A minibinder against PTS lactose/cellobiose transporter subunit IIA

Target sequence: MEPDLTRFMPLITESAQVKNCAYEALSCAKKSDVEGYNEKIVEARKFLIKAHRAQTSLLSLNARTENVPIDIYLIHAMDHVSNAQMVFELTKELAELHLNKKGI

Starting binder sequence: SSESETEEELREAIREALEAALDLLRRAEERIEEAERSGSPEGLRRARRSRAQGILAISFIAQLQ

Structure prediction before any mutation:
């Protein structure tokens, strides 16, 4: 039976957007573009919120139905969300080091 | 401010996800007990799978707190 991956895709796609925005924020920090940095951090957080809420929806569905049977895809999707949050936190710290080094 | 609002909303979203994972674990434990009482091998396999999913979800969500 072919797995229905539609429910897992938001976790993966929102997480990719977090990473994209985080790297753009780091790029802004390297150029001393504080306004751009702040804007991209807020944008990254919005995507991360969506990722966690999609994860909540899956966990709640599983708790109600026991009908999320594809362990490998579920694990992979949750790993994407966790990794995206870690990338976000680490790139934010790196970006702030760049901004603090320049006295901003 | 937009930054302060999104930061607070993110913390709440993470907490909600953790509570959902804890709830999944709790329900899975209850279903394991039910399956053991009724002698249902299929029910036990399903409930143990849900427990594993809950434990993994807690692990992923809590490690970044």
């Amino acid at each position: 039976m072919e797995p229905d991956l539609t429910r897992f895709m938001p976790l993966i796609t929102e997480s990719a957007q977090v990473k994209n925005c985080a790297y753009e924020a780091l790029s802004c920090a390297k150029k001393s573009d504080v306004e751009g940095y702040n804007e991209k951090i807020v944008e990254a957080r919005k995507f991360l919120i969506k990722a966690h809420r999609a994860q909540t929806s899956l966990l709640s569905l599983n708790a109600r139905t026991e009908n999320v049977p594809i362990d490998i895809y579920l694990i992979h999707a949750m790993d994407h969300v966790s990794n995206a949050q870690m990338v976000f936190e680490l790139t934010k710290e790196l970006a702030e080091l760049h901004l603090n080094k320049k006295g901003i | 401010s937009s930054e302060s609002e999104t930061e607070e909303e993110l913390r709440e979203a993470i907490r909600e996800a953790l509570e959902a994972a804890l709830d999944l674990l709790r329900r899975a434990e209850e279903r394991i007990e039910e399956a053991e009482r009724s002698g249902s091998p299929e029910g036990l396999r399903r409930a143990r799978r849900s427990r594993a999913q809950g434990i993994l979800a807690i692990s992923f969500i809590a490690q970044l707190q």

The site on this IIA subunit was mostly helical, running from around Arg45 past Leu59 and Asn62 to a loop carrying Glu66, then on through Met78 to Gln85. The 65-residue binder lay against it with two helices and a short tail. All structures and effects described here come from a predictive model rather than experiment, and real binding may differ. Each mutation was made in the working design, meaning the best binder so far.

Arg46Leu, in the binder's second helix, left predicted binding essentially unchanged and was not kept. The arginine had formed a salt bridge with target Glu66, which leucine only grazed, so that charge pair seemed to contribute little.

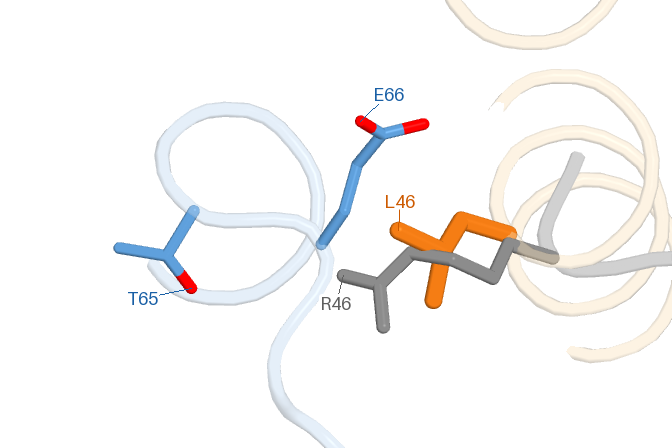
Arg46Leu beside target Thr65 and Glu66, with the old side chain gray, the new one orange and target residues blue. Dashes in these pictures mark polar contacts in a single prediction; some don't hold up in repeat predictions, and the text doesn't count them.

Arg31Pro, in the first helix, was predicted to impair binding severely and was discarded. Arginine had hydrogen-bonded to the backbone of target Ala63 and paired with Glu66. The mutant could not be placed reliably on the target, perhaps because proline both removes those interactions and disrupts helices.

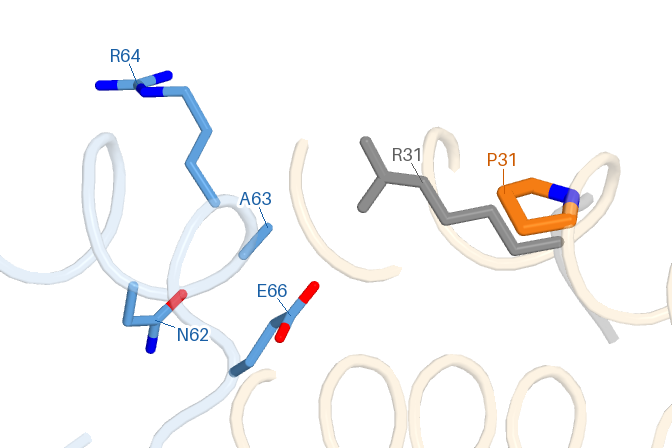
Arg31Pro with target Asn62, Ala63, Arg64 and Glu66.

Gln53Leu, in the second helix, was predicted to improve binding and entered the working design. Glutamine had hydrogen-bonded to target Asn62, Asp71 and the Val68 backbone. Leucine instead nestled among target Leu59, Asn62, Ile70, Leu74 and Met78. This largely nonpolar pocket apparently suited a hydrocarbon side chain better than an amide, which is costly to take out of water.

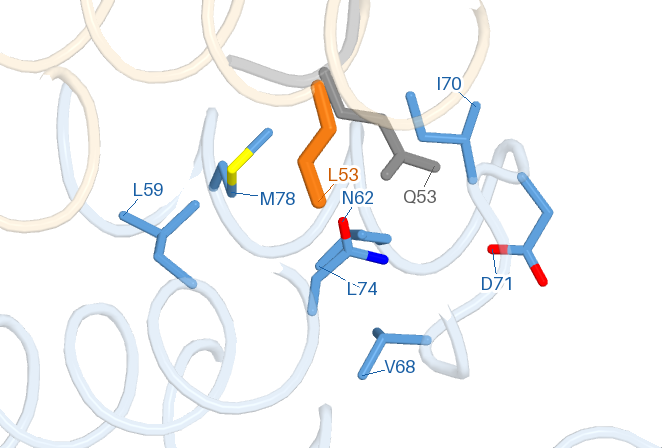
Gln53Leu among target Leu59, Asn62, Ile70, Asp71, Leu74 and Met78.

With Arg31Gln, predicted binding was reduced, so arginine stayed. The shorter, neutral glutamine lost the hydrogen bond to the target's Ala63 backbone and scarcely reached Glu66, while binder Ala20 and Ala47 also lost contacts. Arginine's reach and hydrogen bonding probably mattered here.

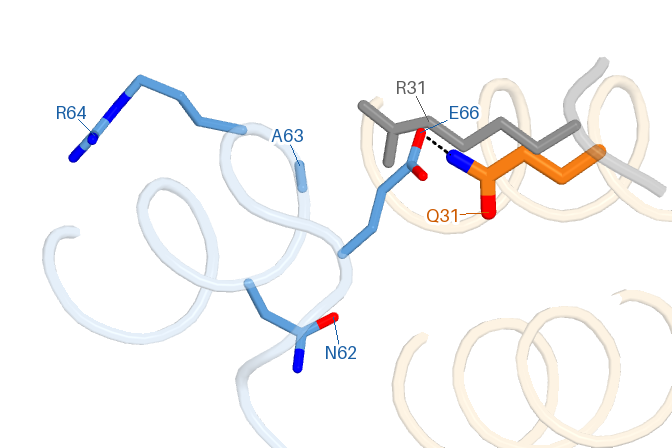
Arg31Gln near target Ala63, Arg64 and Glu66.

Leu10His, in the first helix, was predicted to weaken binding and was dropped. Leucine had rested against target Arg45, Leu48 and Ile49. Histidine still touched the nonpolar pair and hydrogen-bonded to Arg45, but nearby contacts rearranged, and its polar ring was presumably a poorer match for this greasy patch.

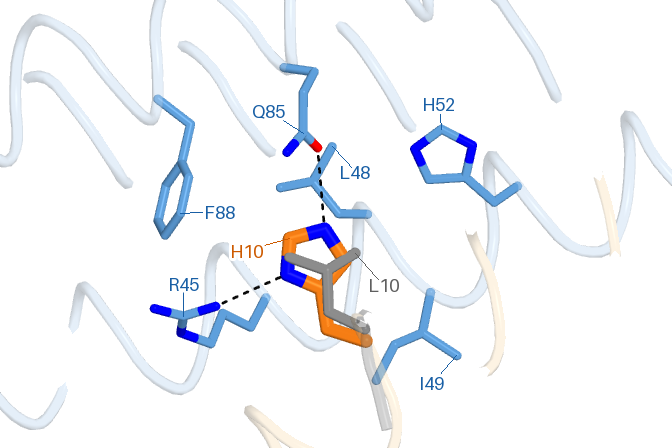
Leu10His with target Arg45, Leu48, Ile49 and His52.

Arg46Lys made no appreciable difference to predicted binding and was not adopted. Lysine touched target Glu66 without forming arginine's salt bridge, again suggesting that the bridge was dispensable.

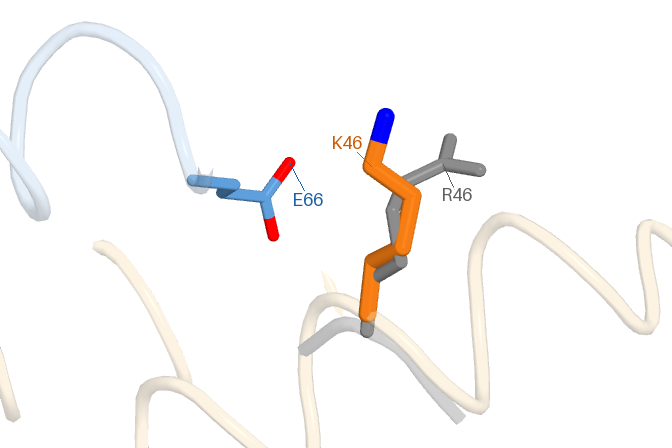
Arg46Lys beside target Glu66.

Ala21Pro, midway along the first helix, sharply reduced predicted binding and was rejected. Proline pressed against target Leu59, which alanine had only brushed, and the backbone hydrogen bond from binder Ala17 to target Thr56 disappeared. Crowding or distortion of the helix could account for this, since proline lacks the amide hydrogen that a helix uses.

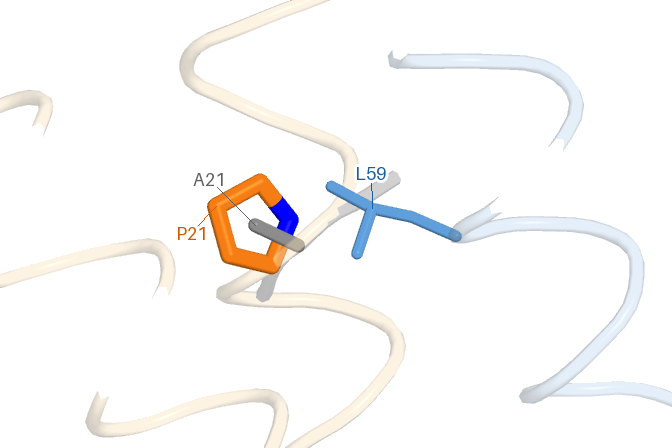
Ala21Pro beside target Leu59.

After Thr6Val, early in the first helix, predicted binding was about the same, and threonine was retained. Both side chains lay against target Arg45 and Lys46. That arginine exchanged a backbone hydrogen bond with binder Glu3 for a salt bridge with binder Glu7, with no evident net benefit.

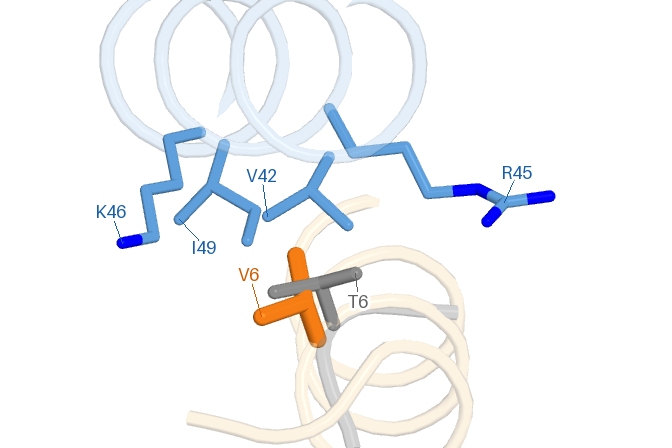
Thr6Val with target Val42, Arg45, Lys46 and Ile49.

Leu64Phe, in the binder's tail, was predicted to strengthen binding and was carried forward. Leucine had leaned on target Gln85 alone, whereas phenylalanine spread across Ser82, Gln85, Met86 and Glu89. The broad ring probably helped by covering more of that target helix, including the nonpolar methionine.

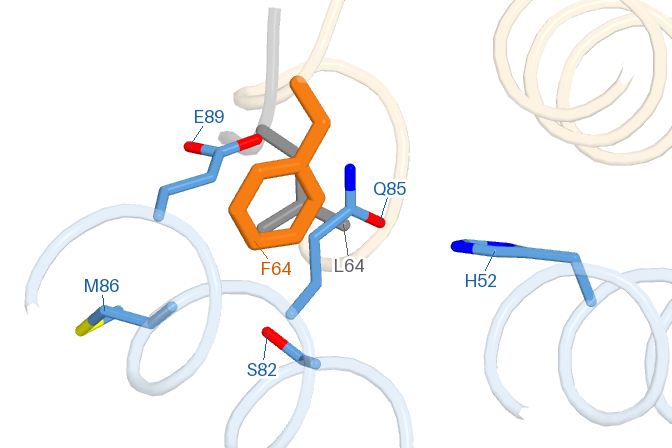
Leu64Phe with target Ser82, Gln85, Met86 and Glu89.

Thr6Ile left predicted binding much as it was and was set aside. Isoleucine met target Arg45 and Lys46 just as threonine had. As with valine, a more hydrophobic side chain seemed to offer little beside these charged residues.

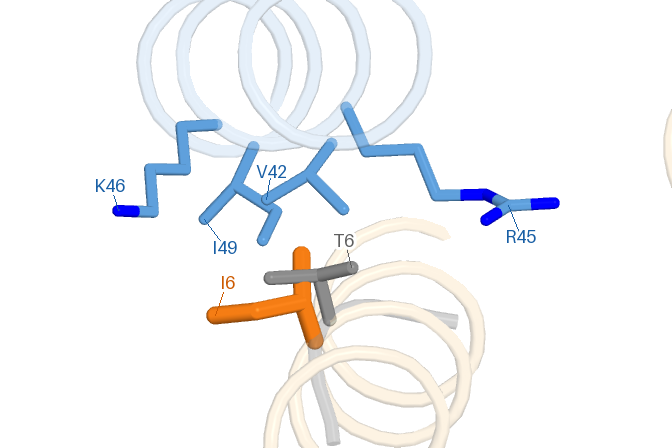
Thr6Ile with target Val42, Arg45, Lys46 and Ile49.

With Leu24Gln, in the first helix, predicted binding was improved, and this mutant became the working design. Leucine had touched target Leu59, Asn62 and Ala63. Glutamine gave up Leu59 but added hydrogen bonds to Asn62 and the Ala63 backbone, while binder Ser50 gained one to target Glu66. These plausibly helped, although binder Leu53 and Phe64 each lost some packing.

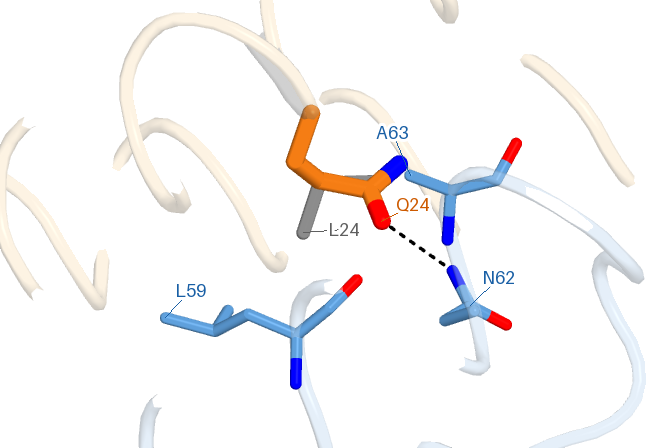
Leu24Gln with target Leu59, Asn62 and Ala63.

The reversion Leu53Gln was predicted to weaken binding greatly, so leucine remained. Glutamine turned to target Asp71, with a hydrogen bond, and Leu74, abandoning leucine's contacts with Leu59, Asn62, Ile70 and Met78. Binder Gln24 and Ser50 also lost their hydrogen bonds to target Asn62. Leucine may by now have been supporting that network, which would explain why removing it cost more than introducing it had gained.

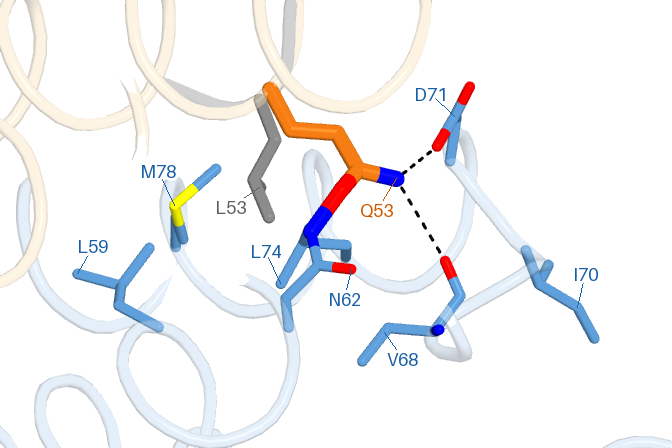
Leu53Gln among target Leu59, Asn62, Ile70, Asp71, Leu74 and Met78.

Leu53Met was predicted to impair binding and was not kept. Methionine preserved the contacts with target Leu59, Asn62 and Ile70 and reached Leu58 and Leu74, but lost Met78. Being nonpolar was apparently not enough, and leucine's compact, branched shape may have fitted the pocket better.

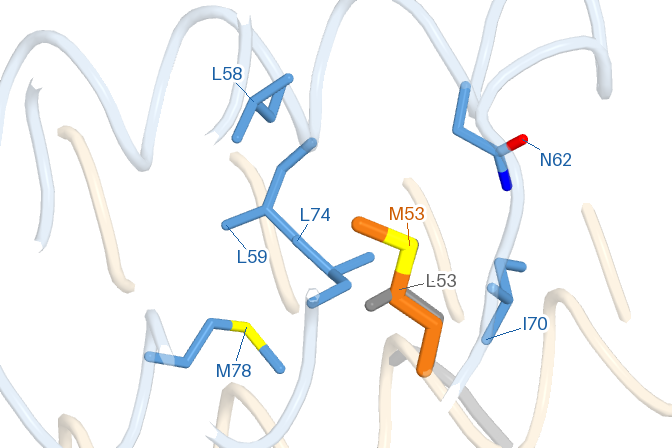
Leu53Met among target Leu58, Leu59, Asn62, Ile70, Leu74 and Met78.

For the charge reversal Glu7Lys, in the first helix, predicted binding was effectively unchanged, and glutamate stayed. Either side chain lay along target Arg45. Binder Glu3 picked up a salt bridge to that arginine, possibly offsetting any repulsion from the lysine.

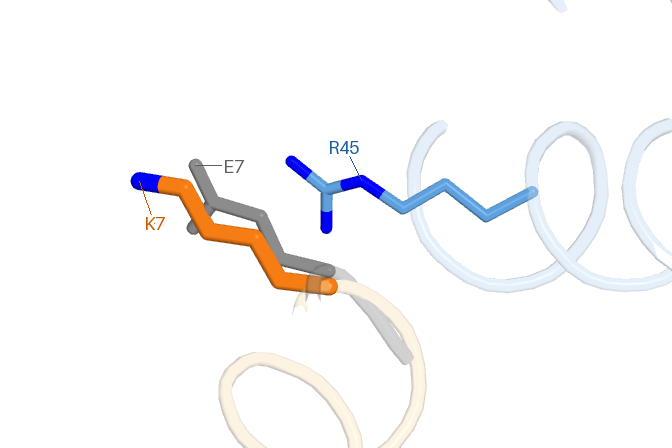
Glu7Lys beside target Arg45.

Gln24Met had little effect on predicted binding, so glutamine was retained. Methionine gave up the hydrogen bonds to target Asn62 and Ala63 but still touched both, and regained Leu59. Those bonds were therefore not essential. Glutamine and methionine are both longer and more flexible than leucine, which may have mattered more than polarity.

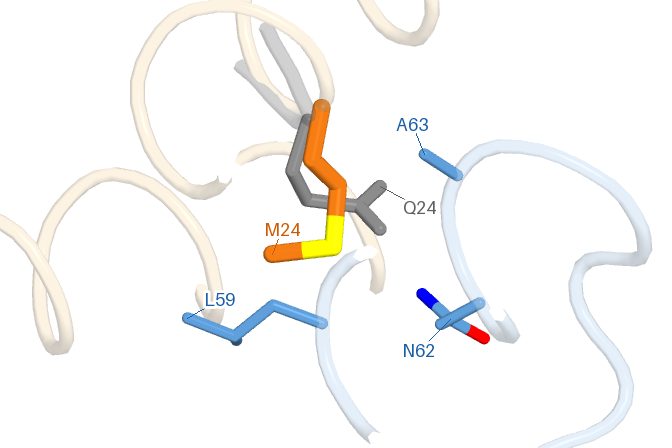
Gln24Met with target Leu59, Asn62 and Ala63.

Phe60Leu, late in the second helix, was predicted to improve binding and joined the working design. Leucine kept the ring's contacts with target Met78 and Ser82 but no longer touched Asp79, and binder Leu56 now reached Met78 too. The smaller side chain may have let the helix settle around the methionine while sparing the charged aspartate a nonpolar neighbor.

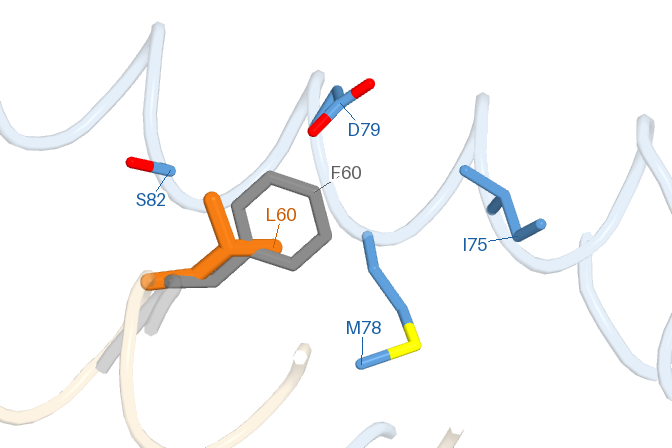
Phe60Leu with target Ile75, Met78, Asp79 and Ser82.

With Ala21Val, predicted binding was greatly reduced, and alanine stayed. Valine bore directly on target Leu59, which alanine hardly reached. Binder Ala20 lost its own contact with that leucine, and hydrogen bonds from binder Arg31 and Ser50 to the target's Arg64 backbone and Glu66, respectively, disappeared. Together with the proline mutant, this suggested that extra bulk here pushes the partners out of position.

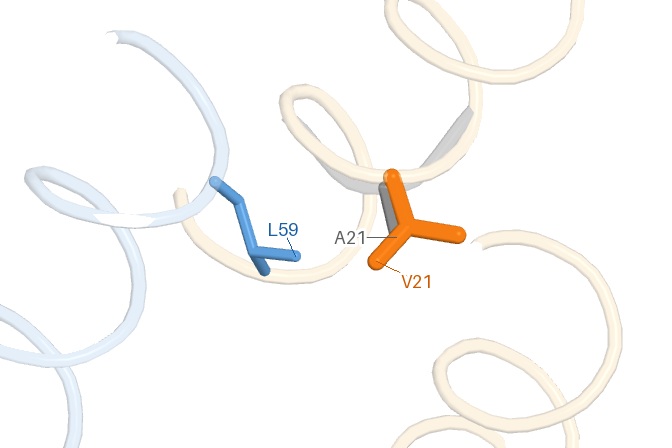
Ala21Val beside target Leu59.

Arg46Lys, repeated in this newer background, left predicted binding about level and was not adopted. The salt bridge to target Glu66 again gave way to a simple contact, and binder Arg31 lost its hydrogen bond to the target's Arg64 backbone, at no apparent cost.

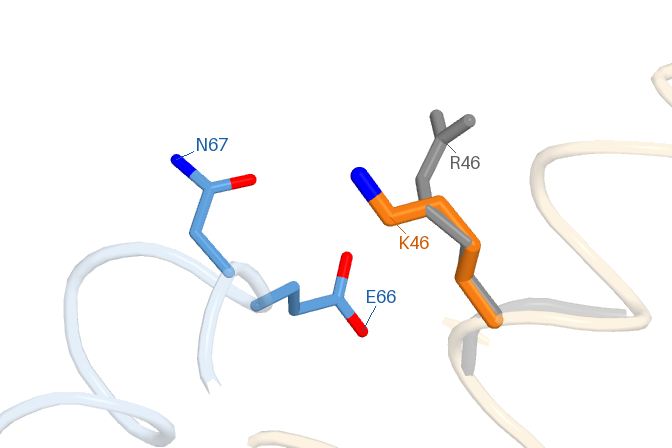
Arg46Lys with target Glu66 and Asn67.

The best design combined Leu24Gln, Gln53Leu, Phe60Leu and Leu64Phe. It was predicted to bind far better than the starting binder, and its interface was modelled with confidence.

Final binder sequence: SSESETEEELREAIREALEAALDQLRRAEERIEEAERSGSPEGLRRARRSRALGILAISLIAQFQ

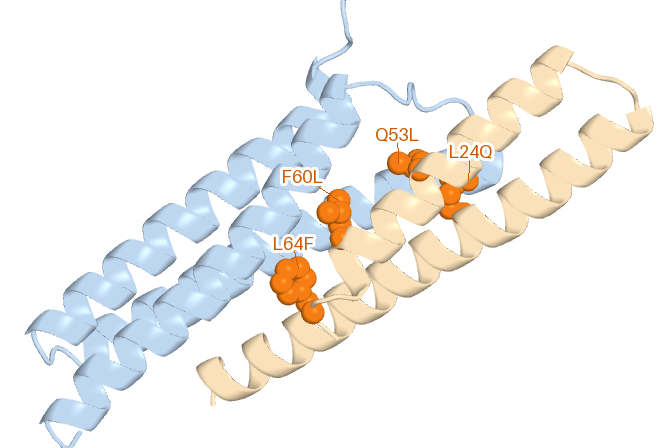
The final complex, with the target pale blue, the binder pale orange and the side chains that differ from the start as orange spheres.

Overall, the predictions favored a binder with well-fitted nonpolar side chains along the interface. Leu53 filled the pocket formed by target Leu59, Ile70 and Met78, where glutamine and methionine both did worse. Leucine was also preferred to histidine at position 10, against target Leu48 and Ile49, and to phenylalanine at position 60, beside target Met78. Position 64 benefited from the larger aromatic ring, laid over target Gln85 and Met86.

Around target Asn62 to Glu66, the predictions favored reach, with arginine at binder position 31 and glutamine or methionine at 24. Binder positions 6, 7 and 46 tolerated the substitutions tried but gained nothing from them. The changes to avoid were proline within the first helix, added bulk at binder Ala21, and polar replacements for binder Leu10 or Leu53, even when they offered a new hydrogen bond.